Target, the type I restriction-modification specificity subunit S from Lactobacillaceae (possibly a single domain of it): MEKVIFININDNLSTLIDEIYRNMIKISELKETNIDKIGSVVGGGTPSTKKQTYWGGKIPWLTPKDLSQNPTLFTSYGNKFITRSGLDNSSAKILPPKTILFSSRAPIGYISISKNKLATNQGFKSIIPNKGYPYSFIYELIKNETNKLINESNGSTFKEISSKQLKQHVISIPCKEEINLFDNQVNKLFETIQVLESETTTLNNLKKQLLSQFLN

Starting design, a 94-residue minibinder: GRKEEKEERKRLKKVAKLLEEIEKILERRYEYYERINELAIKKIKNDDNKGIDEIIKRAEEADKASEKAIEKIEKRIEGLSRLREIIDKFEEFR

Predicted structure:
């Protein structure tokens, strides 16, 4: 608990969201289900690095290293982009906005939410919120289930979480009505964090512009 | 000459002030959200729904203020760029 106190500004609002989530779980009646029933689990891919025409395009392509280097709640892009040709000639897939990005290896447990369409490498098992559950709930669920997922993968650390393991992971969740009430409480906090992160990026880019363009 | 040196000094002072304003906005945002979170955690133990709504309202007000400040900074940077373009074009035709 004490080691979580001095987190970046985005974590301040995230801590509040975590408390609201945990209170909902504590006071609600819970039913068992699995992750595959609340969203679609999708893996990533890597276009051949030997073909330069696959890289440098307009499609953001994310690796877990990008999340470790810039741990934001919402992620727009990482260090690399791929072309349409790279996408079409690999196992990479376009994820929609609001997809929960979860690193399934090296290391397990980085979590973010896609802000825009993007693709990922194989280090992610992402959850698309396409089964009637809000992304806010799925994000908090995965965040709070990560330690259990690690412990259930053969009882050893440093393992990869497979798509099958993630899909079949048993969870206990409130009814949909309670989950929607949770979303109504926290949706604006998620949007506020998104705006805050966007404005911070804009401000840092303006600083770079001033330094490079006018001060040289 | 001397006139060009004076003009560059004025431009550099404007850029320095803009950088300072950007840093102040970033600092105020970090301090504001940190304080809000500390107060919210204390209040939620006793009054969870009312505390949440107040935090959302204050966060939205801070975001609106920051947005307006950023827009003003963007316009001032754009004005500096246009002035430079006008000067460059004028010197080009001389």
């Amino acid at each position: 608990m004490e080691k979580v106190i001095f987190i970046n500004i985005n974590d301040n609002l995230s801590t509040l969201i975590d408390e609201i989530y945990r209170n909902m779980i504590k006071i609600s009646e819970l039913k068992e289900t699995n992750i595959d029933k609340i969203g679609s689990v999708v893996g990533g891919g890597t276009p051949s690095t030997k073909k330069q025409t696959y890289w440098g395009g307009k499609i953001p392509w994310l690796t877990p290293k990008d999340l470790s280097q810039n741990p934001t709640l919402f992620t727009s892009y990482g260090n690399k982009f791929i072309t349409r040709s790279g996408l079409d000639n690999s196992s990479a897939k376009i994820l929609p906005p609001k997809t929960i990005l979860f690193s399934s290896r090296a290391p397990i447990g980085y979590i973010s939410i896609s802000k825009n369409k993007l693709a990922t490498n194989q280090g992610f098992k992402s959850i698309i919120p396409n089964k009637g559950y809000p992304y806010s709930f799925i994000y908090e669920l995965i965040k709070n289930e990560t330690n259990k997922l690690i412990n259930e993968s053969n009882g050893s650390t440093f393992k990869e979480i497979s798509s099958k393991q993630l899909k079949q992971h048993v969870i206990s969740i409130p009814c949909k009505e309670e989950i929607n009430l949770f979303d109504n409480q926290v949706n604006k906090l998620f949007e506020t964090i998104q705006v805050l992160e966007s404005e911070t990026t804009t401000l840092n880019n303006l600083k770079k512009q001033l330094l490079s363009q006018f001060l040289n | 000459g001397r006139k060009e040196e004076k003009e560059e000094r004025k431009r550099l002072k404007k850029v320095a002030k803009l950088l300072e304003e950007i840093e102040k906005i970033l600092e105020r945002r970090y301090e504001y959200y940190e304080r809000i979170n500390e107060l919210a955690i204390k209040k939620i133990k006793n009054d969870d729904n009312k505390g949440i709504d107040e935090i959302i309202k204050r966060a939205e007000e801070a975001d609106k203020a920051s947005e307006k400040a950023i827009e003003k900074i963007e316009k001032r940077i754009e004005g500096l760029s246009r002035l430079r373009e006008i000067i460059d074009k004028f010197e080009e035709f001389r």

The site is a largely helical surface formed by the two ends of the target chain, roughly Asn8 to Ile20 and Gln185 to Leu215. It mixes leucines and other nonpolar side chains with charged residues such as Lys188, Glu199 and Lys207, and the binder lays two helices along it. All structures and binding effects described here are computed predictions, not laboratory measurements. Each round makes one or more changes to the current lead, initially the starting design, and is judged against it.

Round 1 makes S81M in the binder's second helix, where Ser81 only grazes target Gln213 and Phe214. Predicted binding after the change is on par with that of the current lead. Methionine packs against both residues, but the extra contact at this end of the site seems to be worth little, and the change is not kept.

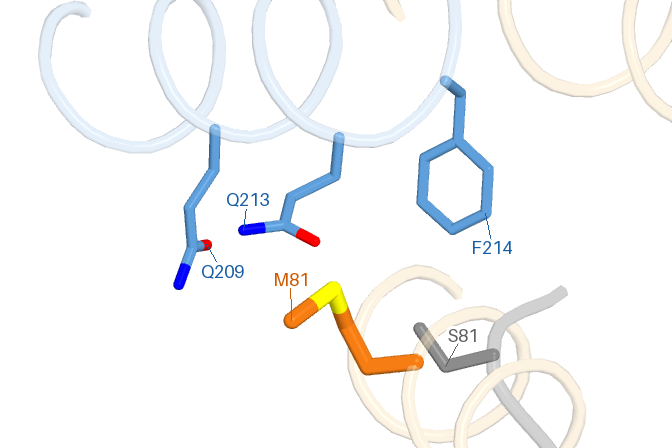
S81M beside target Gln209, Gln213 and Phe214, with the old side chain in gray, the new one in orange and target residues in blue. The close-ups each come from a single predicted structure, whose polar contacts are dashed; the text goes by what most predictions agree on, which may be fewer bonds.

Round 2 makes D48T in the loop between the binder's helices, where Asp48 has no stable contact with the target. The variant is predicted to bind more loosely and is dropped. It cannot be placed on the target with confidence, and no lost contact explains this. Aspartate often stabilizes turns, so the cause may lie in the shape of the loop.

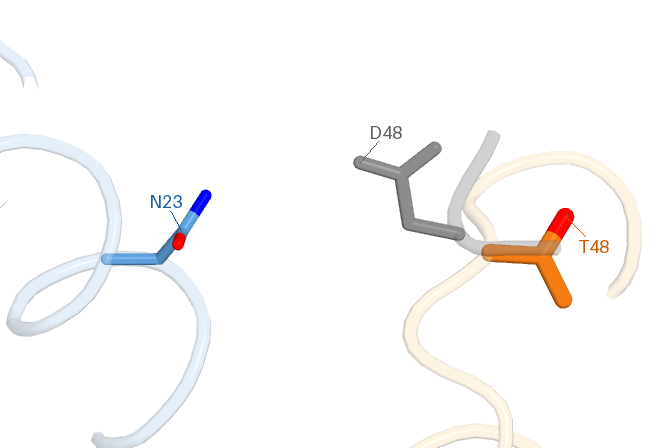
D48T with target Asn23.

Round 3 combines Y30E+E34K+S81K. In the binder's first helix, Tyr30 rests on target Ile9 and Glu34 makes no lasting contact; in the second, Ser81 brushes target Gln213 and Phe214. The binder bearing these changes is predicted to engage the target more tightly and becomes the current lead. Glu30 still touches target Ile9, Lys34 remains free, and Lys81 packs on target Gln209. Glu30 and Lys34 lie a turn apart and could steady the helix by pairing their charges, but no single change can be given the credit.

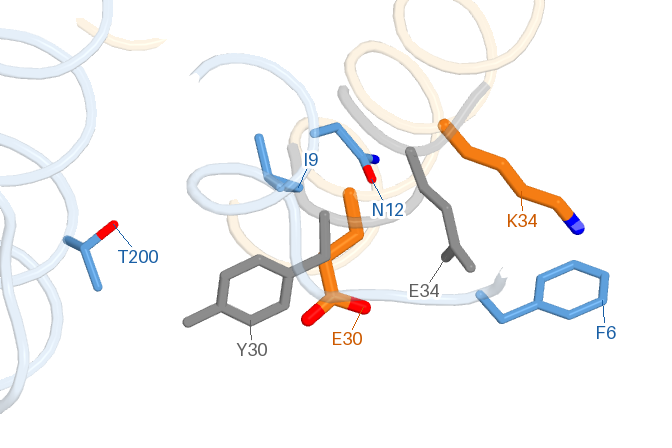
Y30E and E34K with target Phe6, Ile9, Asn12 and Thr200.

Round 4 combines A40Y+I70M+I77L. Binder Ala40, in the first helix, lightly touches target Leu16. In the second, Ile70 packs on target Glu199 and Leu203, and Ile77 on Leu206 and Leu210. The set is predicted to hurt binding severely and is discarded. No reliable pose emerges. A tyrosine may crowd the space that held alanine, and reshaping either isoleucine may spoil its fit, but this round cannot separate those possibilities.

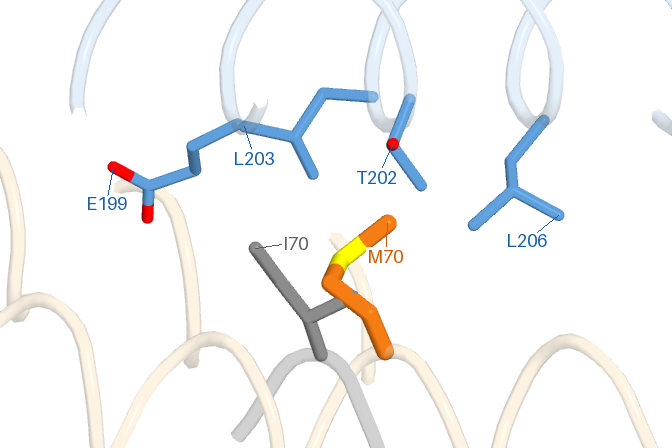
I70M with target Glu199, Thr202, Leu203 and Leu206.

Round 5 makes E60D in the second helix, where binder Glu60 just reaches target Lys188 and Thr192. Modelled binding matches that of the current lead, which stays in place. The shorter aspartate keeps the charge but loses steady contact with the target, suggesting that the original touch contributes little.

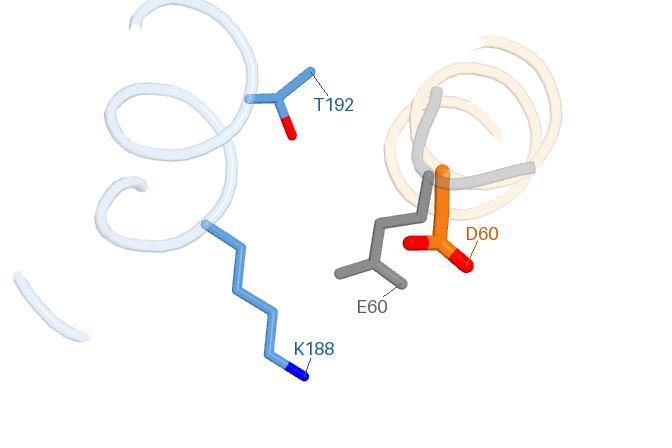
E60D with target Lys188 and Thr192.

Round 6 combines L12I+E60Y+L80G. Binder Leu12 sits against target Leu215, Glu60 skims Lys188 and Thr192, and Leu80 lies on Phe214. This variant is expected to bind more loosely and is set aside. Its position on the target is uncertain. Glycine removes a nonpolar side chain and tends to weaken helices, which offers one explanation, although the other two changes may also be responsible.

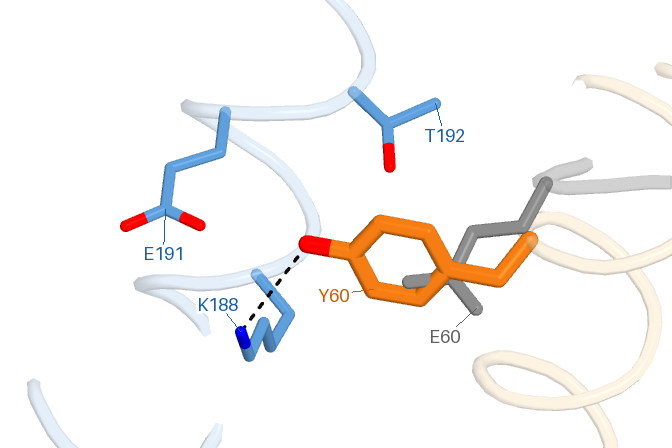
E60Y with target Lys188, Glu191 and Thr192.

Round 7 makes I70M alone, replacing the binder isoleucine that packs on target Glu199 and Leu203. The resulting binder is predicted to engage the target far less tightly than the current lead and is not kept. Again there is no trustworthy pose. This change is enough to account for the result of round 4, leaving A40Y and I77L unjudged. Methionine is also nonpolar and similar in size, so the position probably depends on the compact, branched shape of isoleucine.

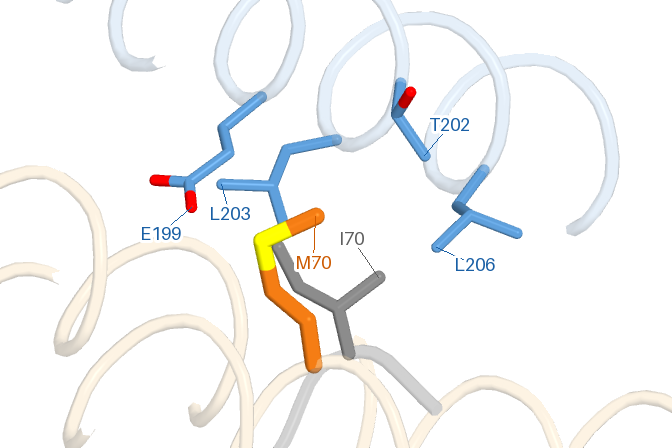
I70M with target Glu199, Thr202, Leu203 and Leu206.

Round 8 makes K45M near the end of the first helix, where binder Lys45 has no persistent target contact. The change is predicted to hurt binding and is dropped. Methionine finds no partner either, so the contacts do not explain the result. Trading an exposed charge for a nonpolar group may simply be unfavorable here.

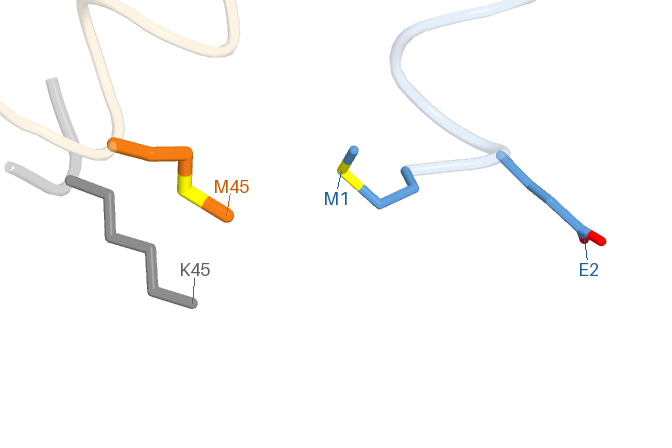
K45M with target Met1 and Glu2.

Round 9 combines Y33F+I70G+L80Q. Binder Tyr33, in the first helix, packs on target Ile9, Leu13 and Leu196, spanning both segments of the site. Ile70 contacts target Glu199 and Leu203, and Leu80 contacts Phe214. Computed binding is far worse than that of the current lead, and the set is rejected. No dependable pose is found. Given round 7, removing the Ile70 side chain is a likely cause, but the effects of losing the tyrosine hydroxyl and making position 80 polar remain unknown.

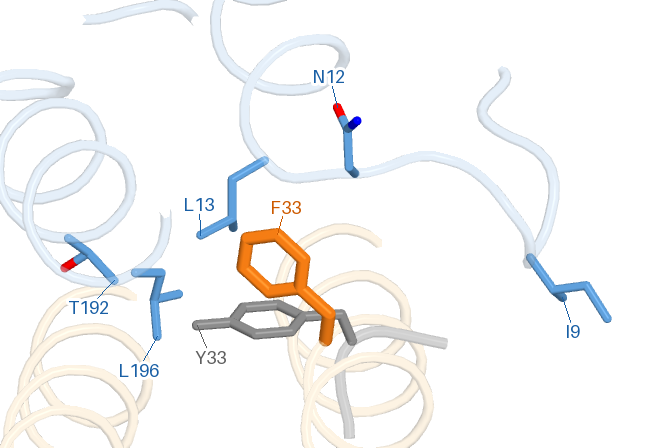
Y33F with target Ile9, Asn12, Leu13, Thr192 and Leu196.

Round 10 makes I73L in the second helix, where binder Ile73 is in slight contact with target Leu206. The variant is predicted to bind much like the current lead and is not adopted. Leucine brushes target Leu203 instead. Nearby, binder Glu74 gains contact with target Thr202, while binder Glu67 packs on Val195 but also approaches the like-charged Glu199. Position 73 appears peripheral enough to accept either isomer.

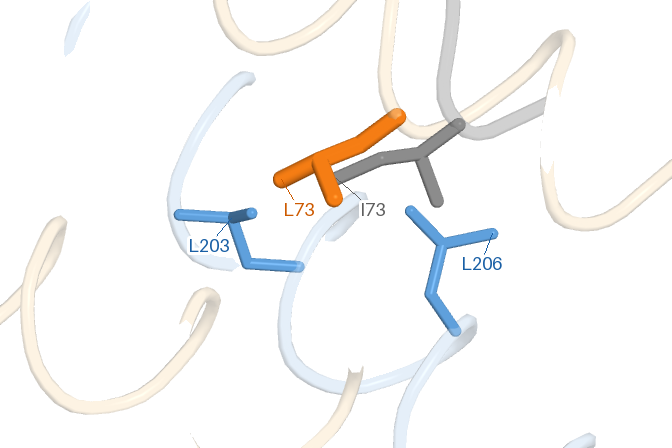
I73L with target Leu203 and Leu206.

Round 11 makes D63Q in the second helix, where binder Asp63 packs on target Val195 and lies close to the negative charge of Glu199. The binder bearing D63Q is predicted to engage the target far more tightly and becomes the current lead. Gln63 packs on target Thr192, Val195 and Leu196 and hydrogen-bonds to Glu199. Elsewhere, binder Glu67 forms a backbone hydrogen bond with Glu199, binder Leu19 meets target Leu211, and binder Asn37 meets target Thr15. The likely reason is that a neutral, longer side chain relieves repulsion, donates a hydrogen bond to the same carboxylate and covers more of the adjacent surface.

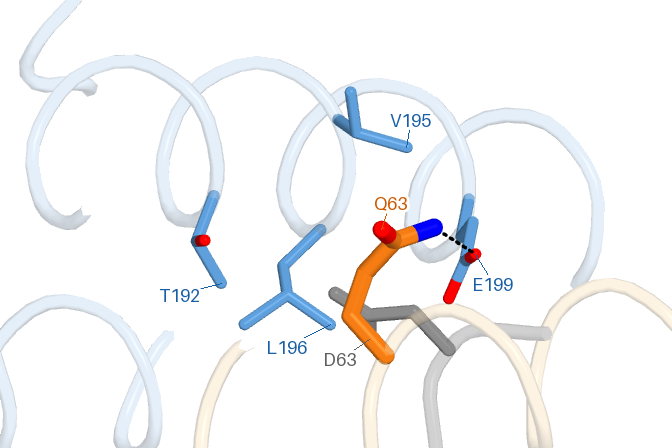
D63Q with target Thr192, Val195, Leu196 and Glu199.

Round 12 makes L26F in the first helix, where binder Leu26 packs on target Leu203. The change is predicted to leave binding essentially unaltered and is not carried forward. The ring keeps that contact and reaches target Thr200, so there seems to be room for a larger group but little reward for it.

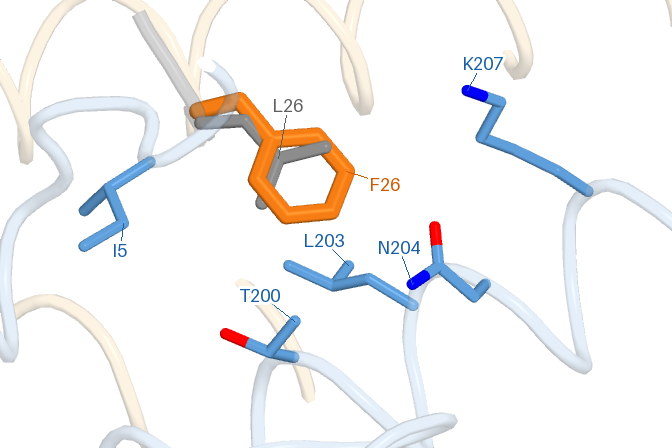
L26F with target Ile5, Thr200, Leu203, Asn204 and Lys207.

Round 13 makes N37T in the first helix. Binder Asn37 packs on target Asn12 and Thr15 and hydrogen-bonds to the backbone of Leu16. Predicted binding after the change is better, and the variant becomes the current lead. Thr37 gives up that hydrogen bond and packs on target Asn12 and Leu13. Binder Tyr33 gains contact with target Thr192, and binder Ile41 with Thr15 and Leu16. Binder Ile44 loses target Glu19 and Asn23, and binder Asp53 loses its hydrogen bond to Gln185. A compact side chain with a methyl group may let the helix settle against the target leucines, outweighing the lost polar contacts.

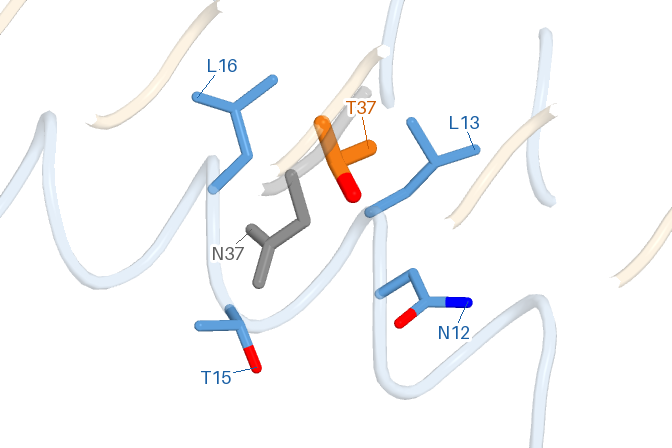
N37T with target Asn12, Leu13, Thr15 and Leu16.

Round 14 makes L26F again, now alongside Thr37, with binder Leu26 still resting on target Leu203. The variant is expected to bind about as tightly as the current lead, so leucine is retained. Phenylalanine once more touches target Thr200 and Leu203, supporting the view that added bulk here is tolerated without benefit.

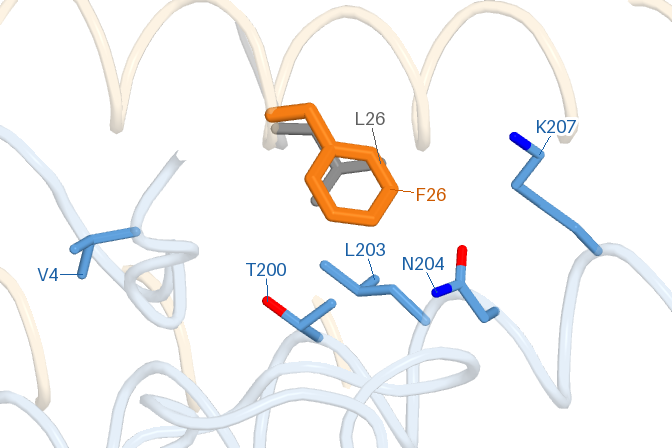
L26F with target Val4, Thr200, Leu203, Asn204 and Lys207.

Round 15 combines L26I+I44Y+R84L. Binder Leu26 contacts target Leu203, Ile44 late in the first helix contacts Ile20, and Arg84 in the second grazes Gln213 and Phe214. This binder is predicted to engage the target less tightly and is discarded. Ile26 packs on target Ile7 and Leu203, and Leu84 on Phe214. Tyr44 lies against target Leu16, Glu19 and Ile20 and hydrogen-bonds to Asn23. Binder Glu23 gains packing on target Lys207, as do binder Ile52 and Ile56 on Leu189. However, binder Tyr33 loses target Leu13 and Thr192, and binder Glu30 loses Asn8. The new contacts may come at the expense of the central fit, though the responsible change is not isolated.

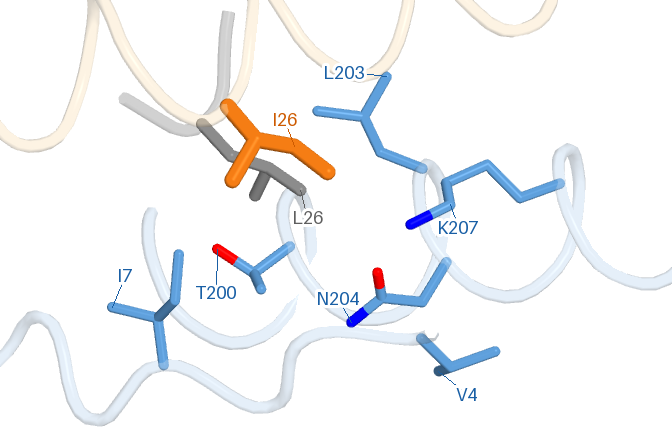
L26I with target Val4, Ile7, Thr200, Leu203, Asn204 and Lys207.

Round 16 makes T37Y, replacing the binder threonine that packs on target Asn12 and Leu13. The change is predicted to hurt binding greatly and is not kept. Tyrosine contacts target Asn12, Thr15 and Leu16, and binder Ile56 gains Leu189. Meanwhile, binder Ile41 loses target Thr15 and Leu16, and binder Glu30 loses Asn8. The ring probably displaces its neighbor and props the helix away, consistent with a position that suits a small side chain.

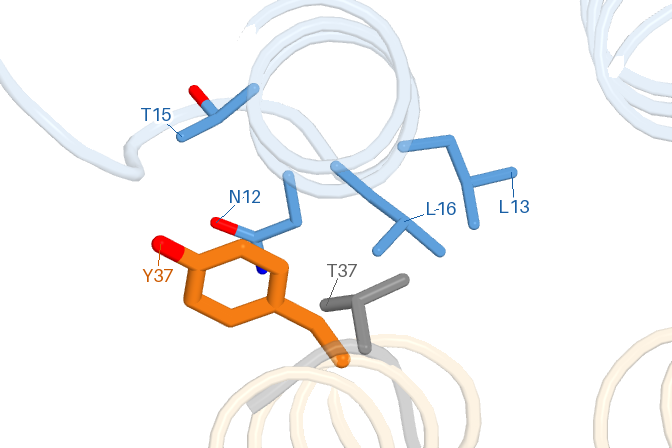
T37Y with target Asn12, Leu13, Thr15 and Leu16.

Round 17 makes V15T in the first helix, where binder Val15 packs on target Leu210, Phe214 and Leu215. Modelled binding is on par with that of the current lead, and valine stays. Threonine has nearly the same shape and preserves these contacts, suggesting that this position can accommodate a hydroxyl.

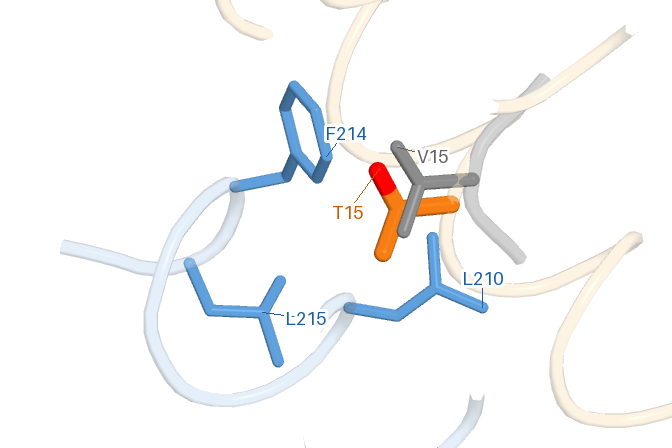
V15T with target Leu210, Phe214 and Leu215.

The best design overall is the lead from round 13, which carries Y30E+E34K+N37T+D63Q+S81K and is predicted to bind far better than the starting design. Its sequence is: GRKEEKEERKRLKKVAKLLEEIEKILERREEYYKRITELAIKKIKNDDNKGIDEIIKRAEEAQKASEKAIEKIEKRIEGLKRLREIIDKFEEFR

Its interface is modelled with confidence, although some details differ from individual rounds. Here binder Glu30 touches target Asn8, Lys34 touches Asn12 and Lys81 touches Phe214. Gln63 shows only its packing on target Val195, so its hydrogen bond to Glu199 is less certain than the removal of its charge.

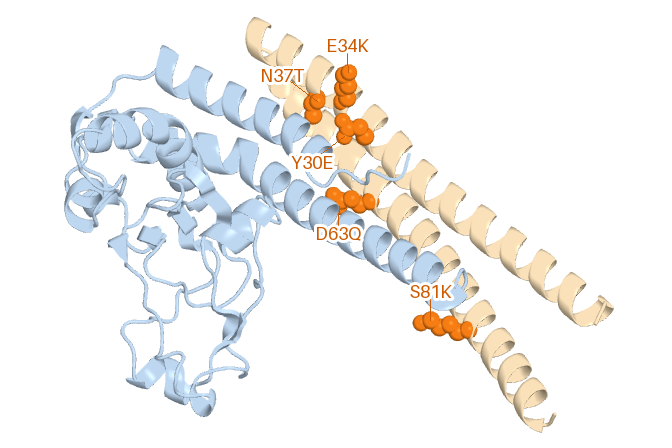
The whole final complex, with the target in pale blue, the binder in pale orange and side chains that differ from the start as orange spheres.

The predictions favor a binder that covers the target's leucine-rich strip with well-fitted nonpolar side chains. Binder Leu12, Val15, Leu18, Leu19, Ile22, Leu26, Ile70, Ile77 and Leu80 do this from target Leu203 to Leu215, while binder Tyr33 bridges target Leu13 and Leu196. Binder Arg29 and Glu23 supply opposite charges to target Glu199 and Lys207. Many of these roles are inferred from contacts alone. The clearest predicted preferences are for branched isoleucine at binder position 70, neutral glutamine at 63 and compact threonine at 37, with Glu30, Lys34 and Lys81 favored as a set. Binder positions 15, 26, 60 and 73 tolerate the conservative single changes tried. The predictions argue against an acid at 63 beside target Glu199, a bulky ring at 37 and methionine at 70, and against assuming that residues without target contacts, such as binder Lys45 and Asp48, can be changed freely.